# Editing a minibinder for ribosomal protein bL21

The target is the bacterial large ribosomal subunit protein bL21.

Target sequence: MAYAIFEDSGTQFKVEPGDVLEVDLRPVAEGTDTITFDKVLLISGDAGVKIGQPLVSGATVTAKLLGQIKDDKIFVERFTRRKGFHRRVGHRQKYLAIKIEAING

Starting binder sequence: MEEILERYRSRLSEDQIEYFELMIRLIYEMIEEMGKRMSGKERREFTEELRREFELAIERAIEEAANQ

This is the structural model for those sequences.
Amino acid sequence: MAYAIFEDSGTQFKVEPGDVLEVDLRPVAEGTDTITFDKVLLISGDAGVKIGQPLVSGATVTAKLLGQIKDDKIFVERFTRRKGFHRRVGHRQKYLAIKIEAING
Amino acid sequence: MEEILERYRSRLSEDQIEYFELMIRLIYEMIEEMGKRMSGKERREFTEELRREFELAIERAIEEAANQ
Repeated sequence: MAYAIFEDSGTQFKVEPGDVLEVDLRPVAEGTDTITFDKVLLISGDAGVKIGQPLVSGATVTAKLLGQIKDDKIFVERFTRRKGFHRRVGHRQKYLAIKIEAING
Repeated sequence: MEEILERYRSRLSEDQIEYFELMIRLIYEMIEEMGKRMSGKERREFTEELRREFELAIERAIEEAANQ
């Protein structure tokens, strides 16, 4: 049974291969379909458990980029009459959806 | 796990102590989450391995600081 704990953007994630999760948005080069996390705090696999102090040297977690996810937008409904006037003020948080493919170390 | 860290506390920096305290919490959470899929024997063996590796990580941190 393989699993890892990695840190990204100040958050720790406990993952196994095949897990789908959301991470903070980041710049991704066009055409990128794989993201690698190199801040691995703990890894367990066939070779046993390794715990970092704070990082497990040489360990990575690779994931497939599934896409960008947007929260529901928030908007202020009309302050005036309906028809013909519609103003939206959207507040959006975006995340990247990823699927864990491999735990390397 | 706290008892393991306590044995080494005076030899660690405040940042290292903070990190290992976070790691203790993460390990307990992981054991709780993963232990649901384990037999009692498997869970005990997993917990013991984690305790050994936790202590080794502390020892490596102390050694690395001493050697650069």

Every structure here, and every gain, loss or tie in binding, is a computed estimate rather than a measurement.

## Round 1: Alanine in place of Phe54

Phe54, on the binder's helix 3, only grazes the target's Ile51. Does alanine here enhance affinity, reduce it or leave it alone?

Result: It sharply reduces predicted affinity, and the starting design remains the running best.

No reliable bound arrangement emerges. So slight a contact hardly explains this, but the ring may support the binder's own helical packing.

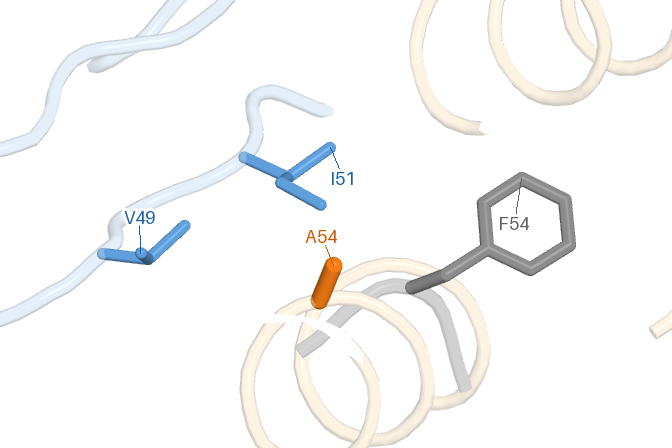
Alanine (orange) in place of binder Phe54 (gray), overlaid on the earlier pose, with target Val49 and Ile51 (blue). Throughout, dashed lines are the polar contacts of just the one model drawn; the description keeps to bonds found in a majority of the models.

## Round 2: Isoleucine in place of Leu50

The binder's Leu50, also on helix 3, rests against Val49 in a target strand. Would you keep isoleucine here or drop it?

Result: Either way, predicted binding is about the same. The running best retains leucine.

Isoleucine meets the same valine, and binder Glu29 gains packing against target Lys14. These equally sized hydrophobic side chains seem to do the same job.

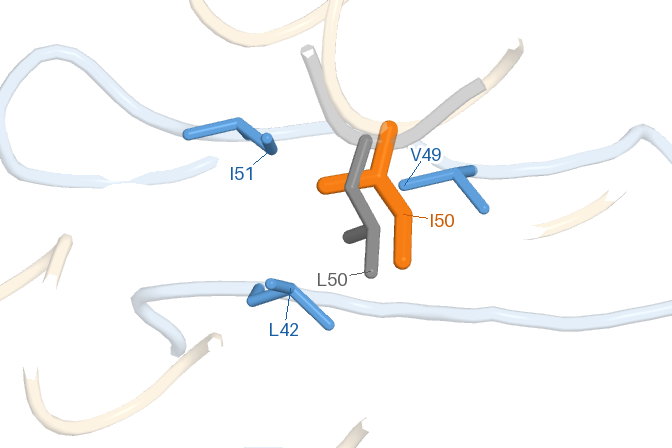
Isoleucine in place of binder Leu50, with target Leu42, Val49 and Ile51.

## Round 3: Tyrosine in place of Glu33

Glu33, on the binder's helix 2, just brushes the target's Lys14. Can you tell whether tyrosine improves affinity?

Result: No, predicted affinity drops, and the edit is set aside.

The tyrosine lies against target Tyr3 and hydrogen-bonds to target Glu16, while binder Glu29 adds packing with target Lys14. The added contacts don't explain the decline. Perhaps losing a negative charge near the lysine outweighs them.

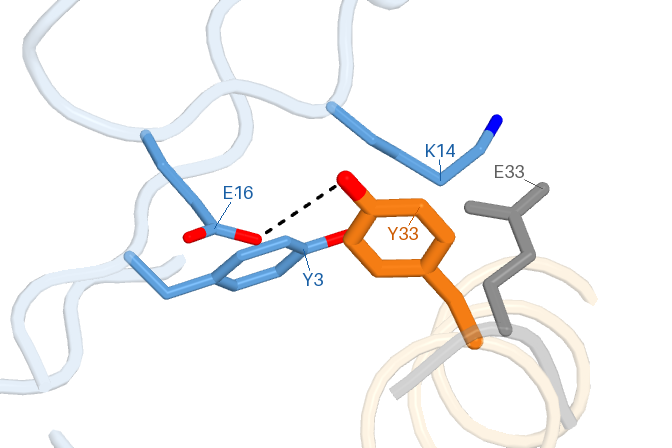
Tyrosine in place of binder Glu33, with target Tyr3, Lys14 and Glu16.

## Round 4: Phenylalanine in place of Ile27

The binder's Ile27, on helix 2, makes only glancing contact with target Leu42 and Ile51. Is phenylalanine affinity-enhancing, affinity-reducing or neutral?

Result: Strongly affinity-reducing, by prediction. Ile27 stays.

The variant cannot be placed on the target with any certainty. A rigid aromatic ring may be too bulky for this space, however hydrophobic the neighbors.

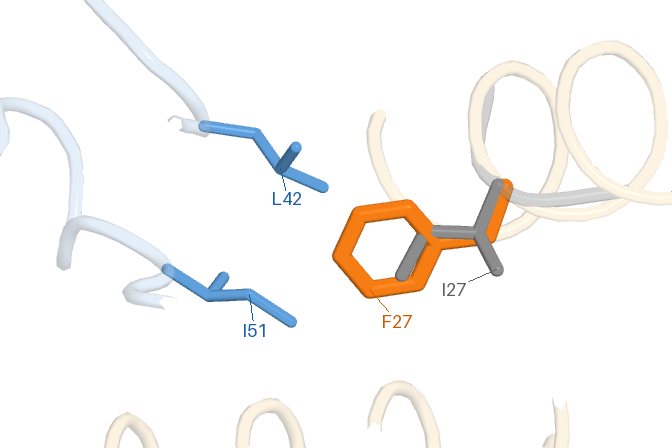
Phenylalanine in place of binder Ile27, overlaid on the earlier pose, with target Leu42 and Ile51.

## Round 5: Phenylalanine in place of Leu26

Leu26, on the binder's helix 2, sits against the target's strand residues Ile5 and Gln12. Is phenylalanine one to keep or drop?

Result: Drop it; predicted binding suffers.

The ring touches the same partners, so the contacts offer no clear cause. Leucine's smaller, branched shape may fit this surface better.

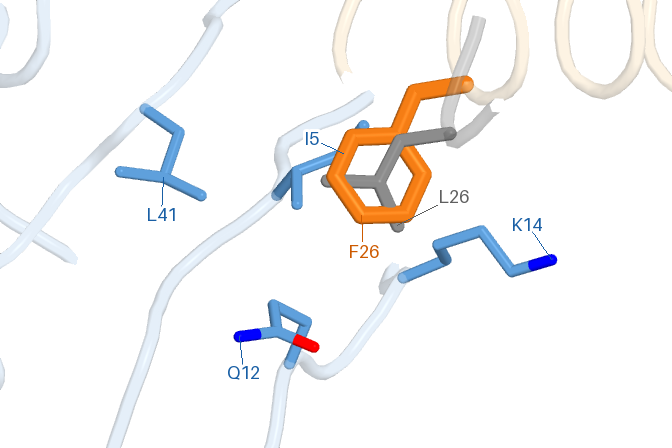
Phenylalanine in place of binder Leu26, with target Ile5, Gln12, Lys14 and Leu41.

## Round 6: Leucine in place of Tyr19

The binder's Tyr19, on helix 2, lies along the target's Gly52, Gln53 and Pro54 loop, hydrogen-bonding to the backbone of Gly52 and Pro54. Does leucine improve affinity?

Result: No, predicted affinity falls steeply, and the edit is discarded.

No convincing complex forms in the model. Leucine has neither a flat ring nor a side-chain hydrogen-bond donor, a combination this loop may need.

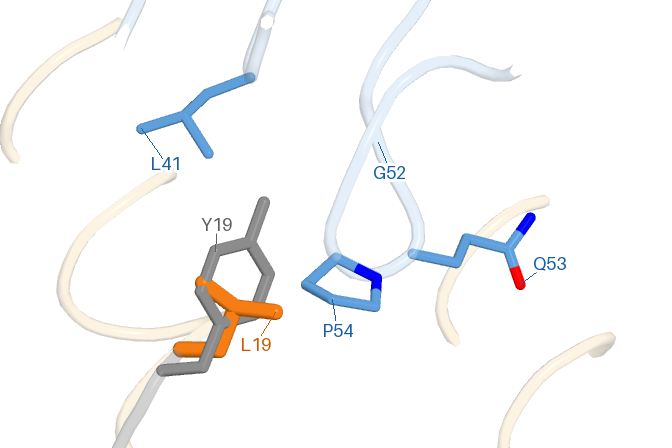
Leucine in place of binder Tyr19, with target Leu41, Gly52, Gln53 and Pro54.

## Round 7: Leucine in place of Arg60

Arg60, on the binder's helix 3, hydrogen-bonds to the target's Ile51 backbone and to its Gln53, which it also leans against. How would you classify leucine here: enhancing, reducing or neutral?

Result: About neutral for predicted affinity. The running best keeps arginine.

Leucine still touches target Gln53, but arginine's hydrogen bonds disappear, as does the bond from binder Glu64 to that glutamine. These bonds may add little overall, perhaps because water competes for the same groups.

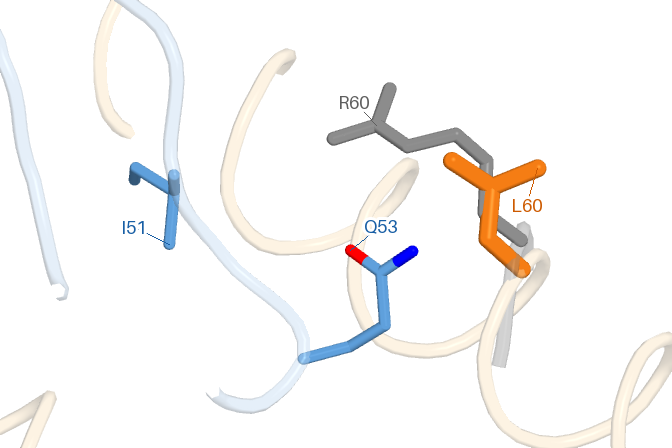
Leucine in place of binder Arg60, with target Ile51 and Gln53.

## Round 8: Glycine in place of Phe20

The binder's Phe20, on helix 2, presses against target Gln53. Would you keep or drop the glycine variant?

Result: Drop it; modelled binding suffers badly.

The binder finds no dependable position on the target. Glycine removes the ring's packing surface and tends to destabilize helices, and either effect could be responsible.

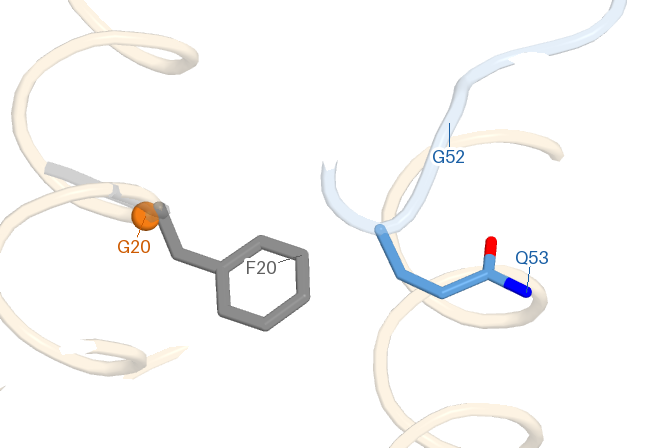
Glycine in place of binder Phe20, overlaid on the earlier pose, with target Gly52 and Gln53.

## Round 9: Histidine in place of Tyr19

Binder Tyr19 covers the target loop from Gly52 to Pro54 and hydrogen-bonds to its backbone. Could you say whether histidine improves affinity?

Result: Yes, predicted affinity improves, and this variant becomes the running best.

His19 keeps the hydrogen bond to target Gly52 and the packing against Pro54, giving up tyrosine's other loop contacts. Binder Met23 trades target Ile51 for Leu42. A smaller ring that still donates a hydrogen bond may let the helix settle more comfortably.

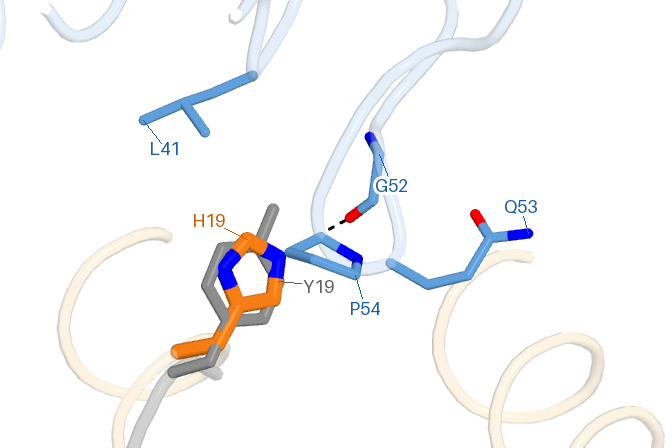
Histidine in place of binder Tyr19, with target Leu41, Gly52, Gln53 and Pro54.

## Round 10: Asparagine in place of Gln16

Gln16, on the binder's helix 2, has no lasting contact with the target. Does the shorter amide enhance affinity, reduce it or make no difference?

Result: It enhances predicted affinity, so Asn16 joins His19 in the running best.

Asparagine has no consistent target partner either, though binder Glu64 now nestles against target Gln53. The contacts leave the gain largely unexplained, and the effect may be indirect.

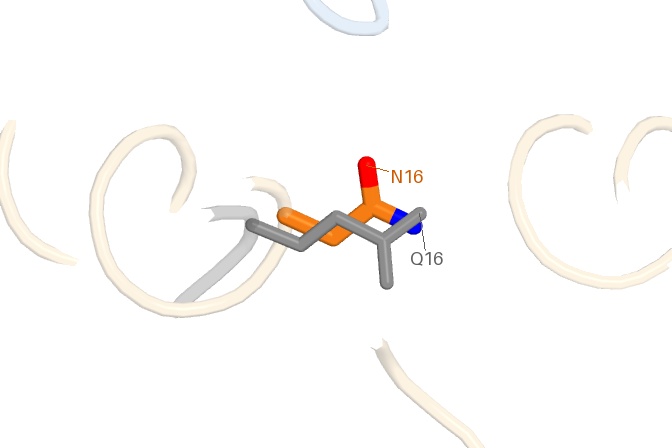
Asparagine in place of binder Gln16, with no target residue near enough to draw.

## Round 11: Leucine in place of Met30

The binder's Met30, on helix 2, touches Tyr3 and Leu42 on the target's strands. Should a leucine here be kept or dropped?

Result: Drop it; binding is predicted to be much weaker.

Leucine retains target Tyr3 but contacts Lys14 instead of Leu42. Binder Met23, Glu33 and Phe54 gain contacts, while binder Glu49 and Leu50 lose hold of target Val49. Methionine's flexible, unbranched chain may fit where a branched one disturbs the seating of helix 3.

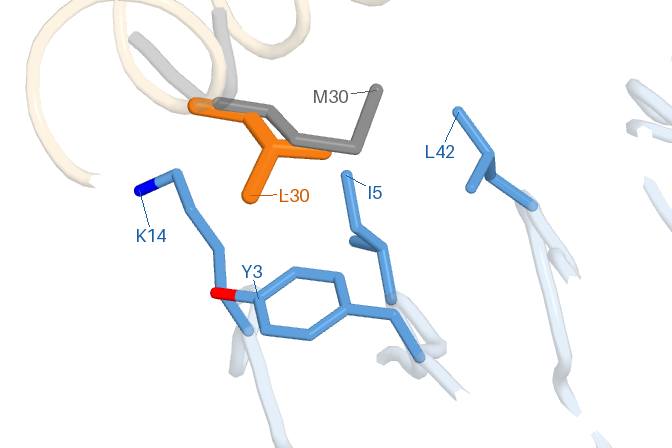
Leucine in place of binder Met30, with target Tyr3, Ile5, Lys14 and Leu42.

## Round 12: Valine in place of Glu29

Glu29, on the binder's helix 2, forms a salt bridge with target Lys14. Would valine raise affinity?

Result: No, computed affinity drops sharply. Glu29 stays.

The salt bridge goes, the binder shifts, and valine meets target Phe79. Binder Met23 and Met30 pick up contacts, but binder Glu49 and Leu50 part from target Val49. The charge pair probably helps keep the binder aligned.

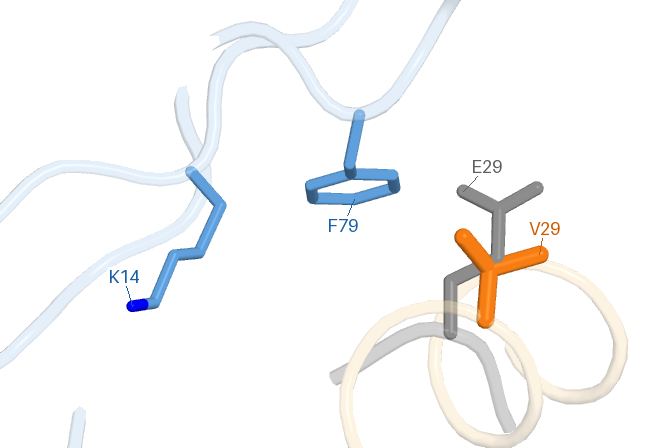
Valine in place of binder Glu29, with target Lys14 and Phe79.

## Round 13: Tyrosine in place of Phe20

This edit adds a hydroxyl to binder Phe20, the ring resting on target Gln53. Would you call it affinity-enhancing, affinity-reducing or neutral?

Result: Affinity-reducing, by a wide predicted margin. Phe20 is retained.

Tyrosine only skims target Gly52 and Gln53. Binder His19 and Arg60 lose their hydrogen bonds to the target backbone, and binder Ala61 loses touch with target Gln53. There may be no room for the hydroxyl without disturbing the grip on this loop.

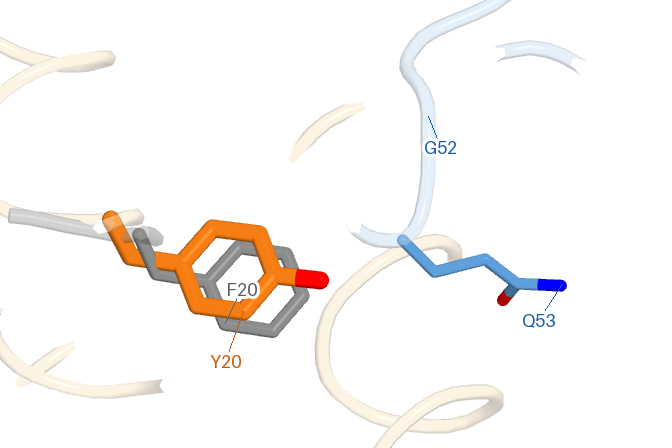
Tyrosine in place of binder Phe20, with target Gly52 and Gln53.

## Round 14: Serine in place of His19

Binder His19 hydrogen-bonds to the target's Gly52 backbone and lies against its Pro54. Do you keep serine or drop it?

Result: Drop it; expected binding suffers greatly.

The model yields no trustworthy complex. Serine can hydrogen-bond, but it is probably too short to reach the backbone and has no ring to cover the proline.

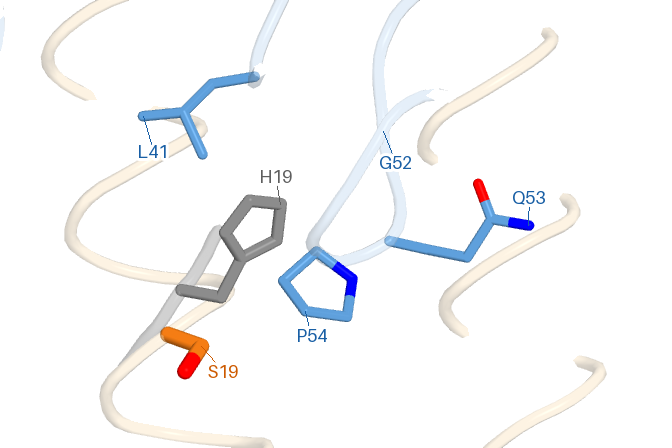
Serine in place of binder His19, overlaid on the earlier pose, with target Leu41, Gly52, Gln53 and Pro54.

## Round 15: Methionine in place of Phe46

Phe46, on the binder's helix 3, scarcely reaches target Ser44 and Val49. Can you tell whether methionine improves affinity?

Result: Yes, predicted affinity rises, and Met46 enters the running best.

Methionine settles against target Tyr3. Binder Met30 gains target Ile5, binder Met38 reaches target Met1, and binder Glu33 forms a salt bridge with target Lys14, although binder Leu50 leaves target Val49. The flexible chain may let this end of the interface close more snugly.

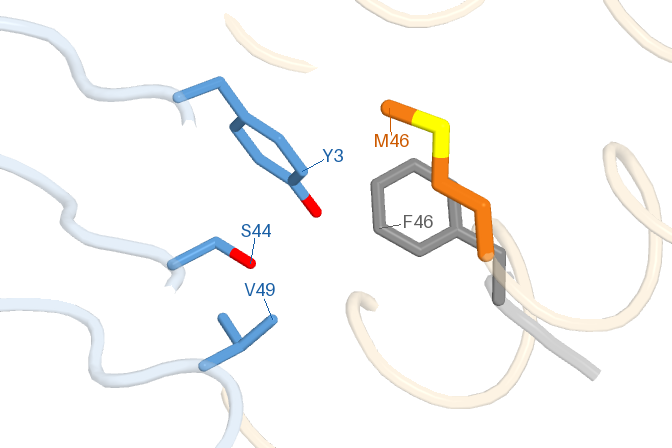
Methionine in place of binder Phe46, with target Tyr3, Ser44 and Val49.

## Round 16: Glutamine in place of Met23

The binder's Met23, on helix 2, lies against target Leu41 and Leu42. Does glutamine count as enhancing, reducing or neutral?

Result: It greatly reduces predicted affinity, so Met23 stays.

No well-defined binding arrangement appears. Glutamine is similar in length, but burying its polar amide against leucines probably costs hydrogen bonds to water without replacing them.

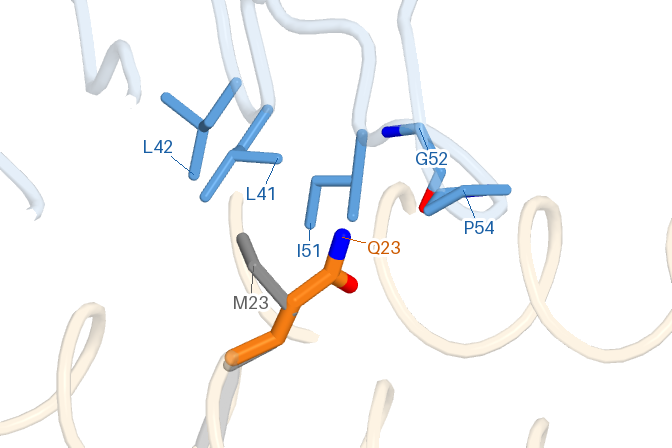
Glutamine in place of binder Met23, overlaid on the earlier pose, with target Leu41, Leu42, Ile51, Gly52 and Pro54.

## What this target wants from a binder

The overall best design carries asparagine in place of Gln16, histidine in place of Tyr19 and methionine in place of Phe46. It is predicted to bind far better than the starting design, with a confidently modelled interface.

Final binder sequence: MEEILERYRSRLSEDNIEHFELMIRLIYEMIEEMGKRMSGKERREMTEELRREFELAIERAIEEAANQ

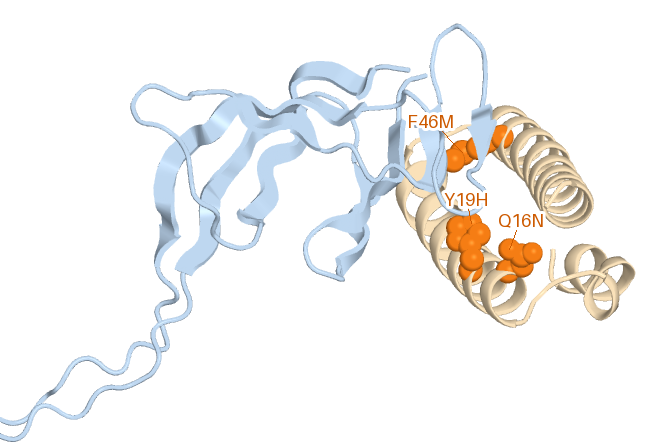
The whole final complex, with the target pale blue, the binder pale orange and the side chains changed from the start as orange spheres.

At the target's Gly52 to Pro54 loop, the predictions favor a hydrogen-bonding ring at binder position 19, with histidine ahead of tyrosine and both far ahead of leucine or serine. Beside it, they favor Phe20 over glycine or tyrosine.

Across the target's Tyr3, Ile5, Leu41 and Leu42, they favor nonaromatic hydrophobic side chains: flexible methionines at binder positions 23, 30 and 46, along with Leu26 and Ile27. Near target Lys14, they favor the negative charges of binder Glu29 and Glu33. Binder Asn16 is preferred to glutamine for unclear reasons, while position 50 tolerates isoleucine and position 60 leucine. Other contacts, including binder Arg37's salt bridge to target Glu16 and binder Glu49's hydrogen bond to the target's Val49 backbone, are never tested directly.

On the binder, the predictions argue against phenylalanine at 26 or 27, a polar amide at 23, leucine at 30 and uncharged replacements at 29 or 33. They also warn against trimming Phe54 to alanine, even though that ring makes little contact with the target.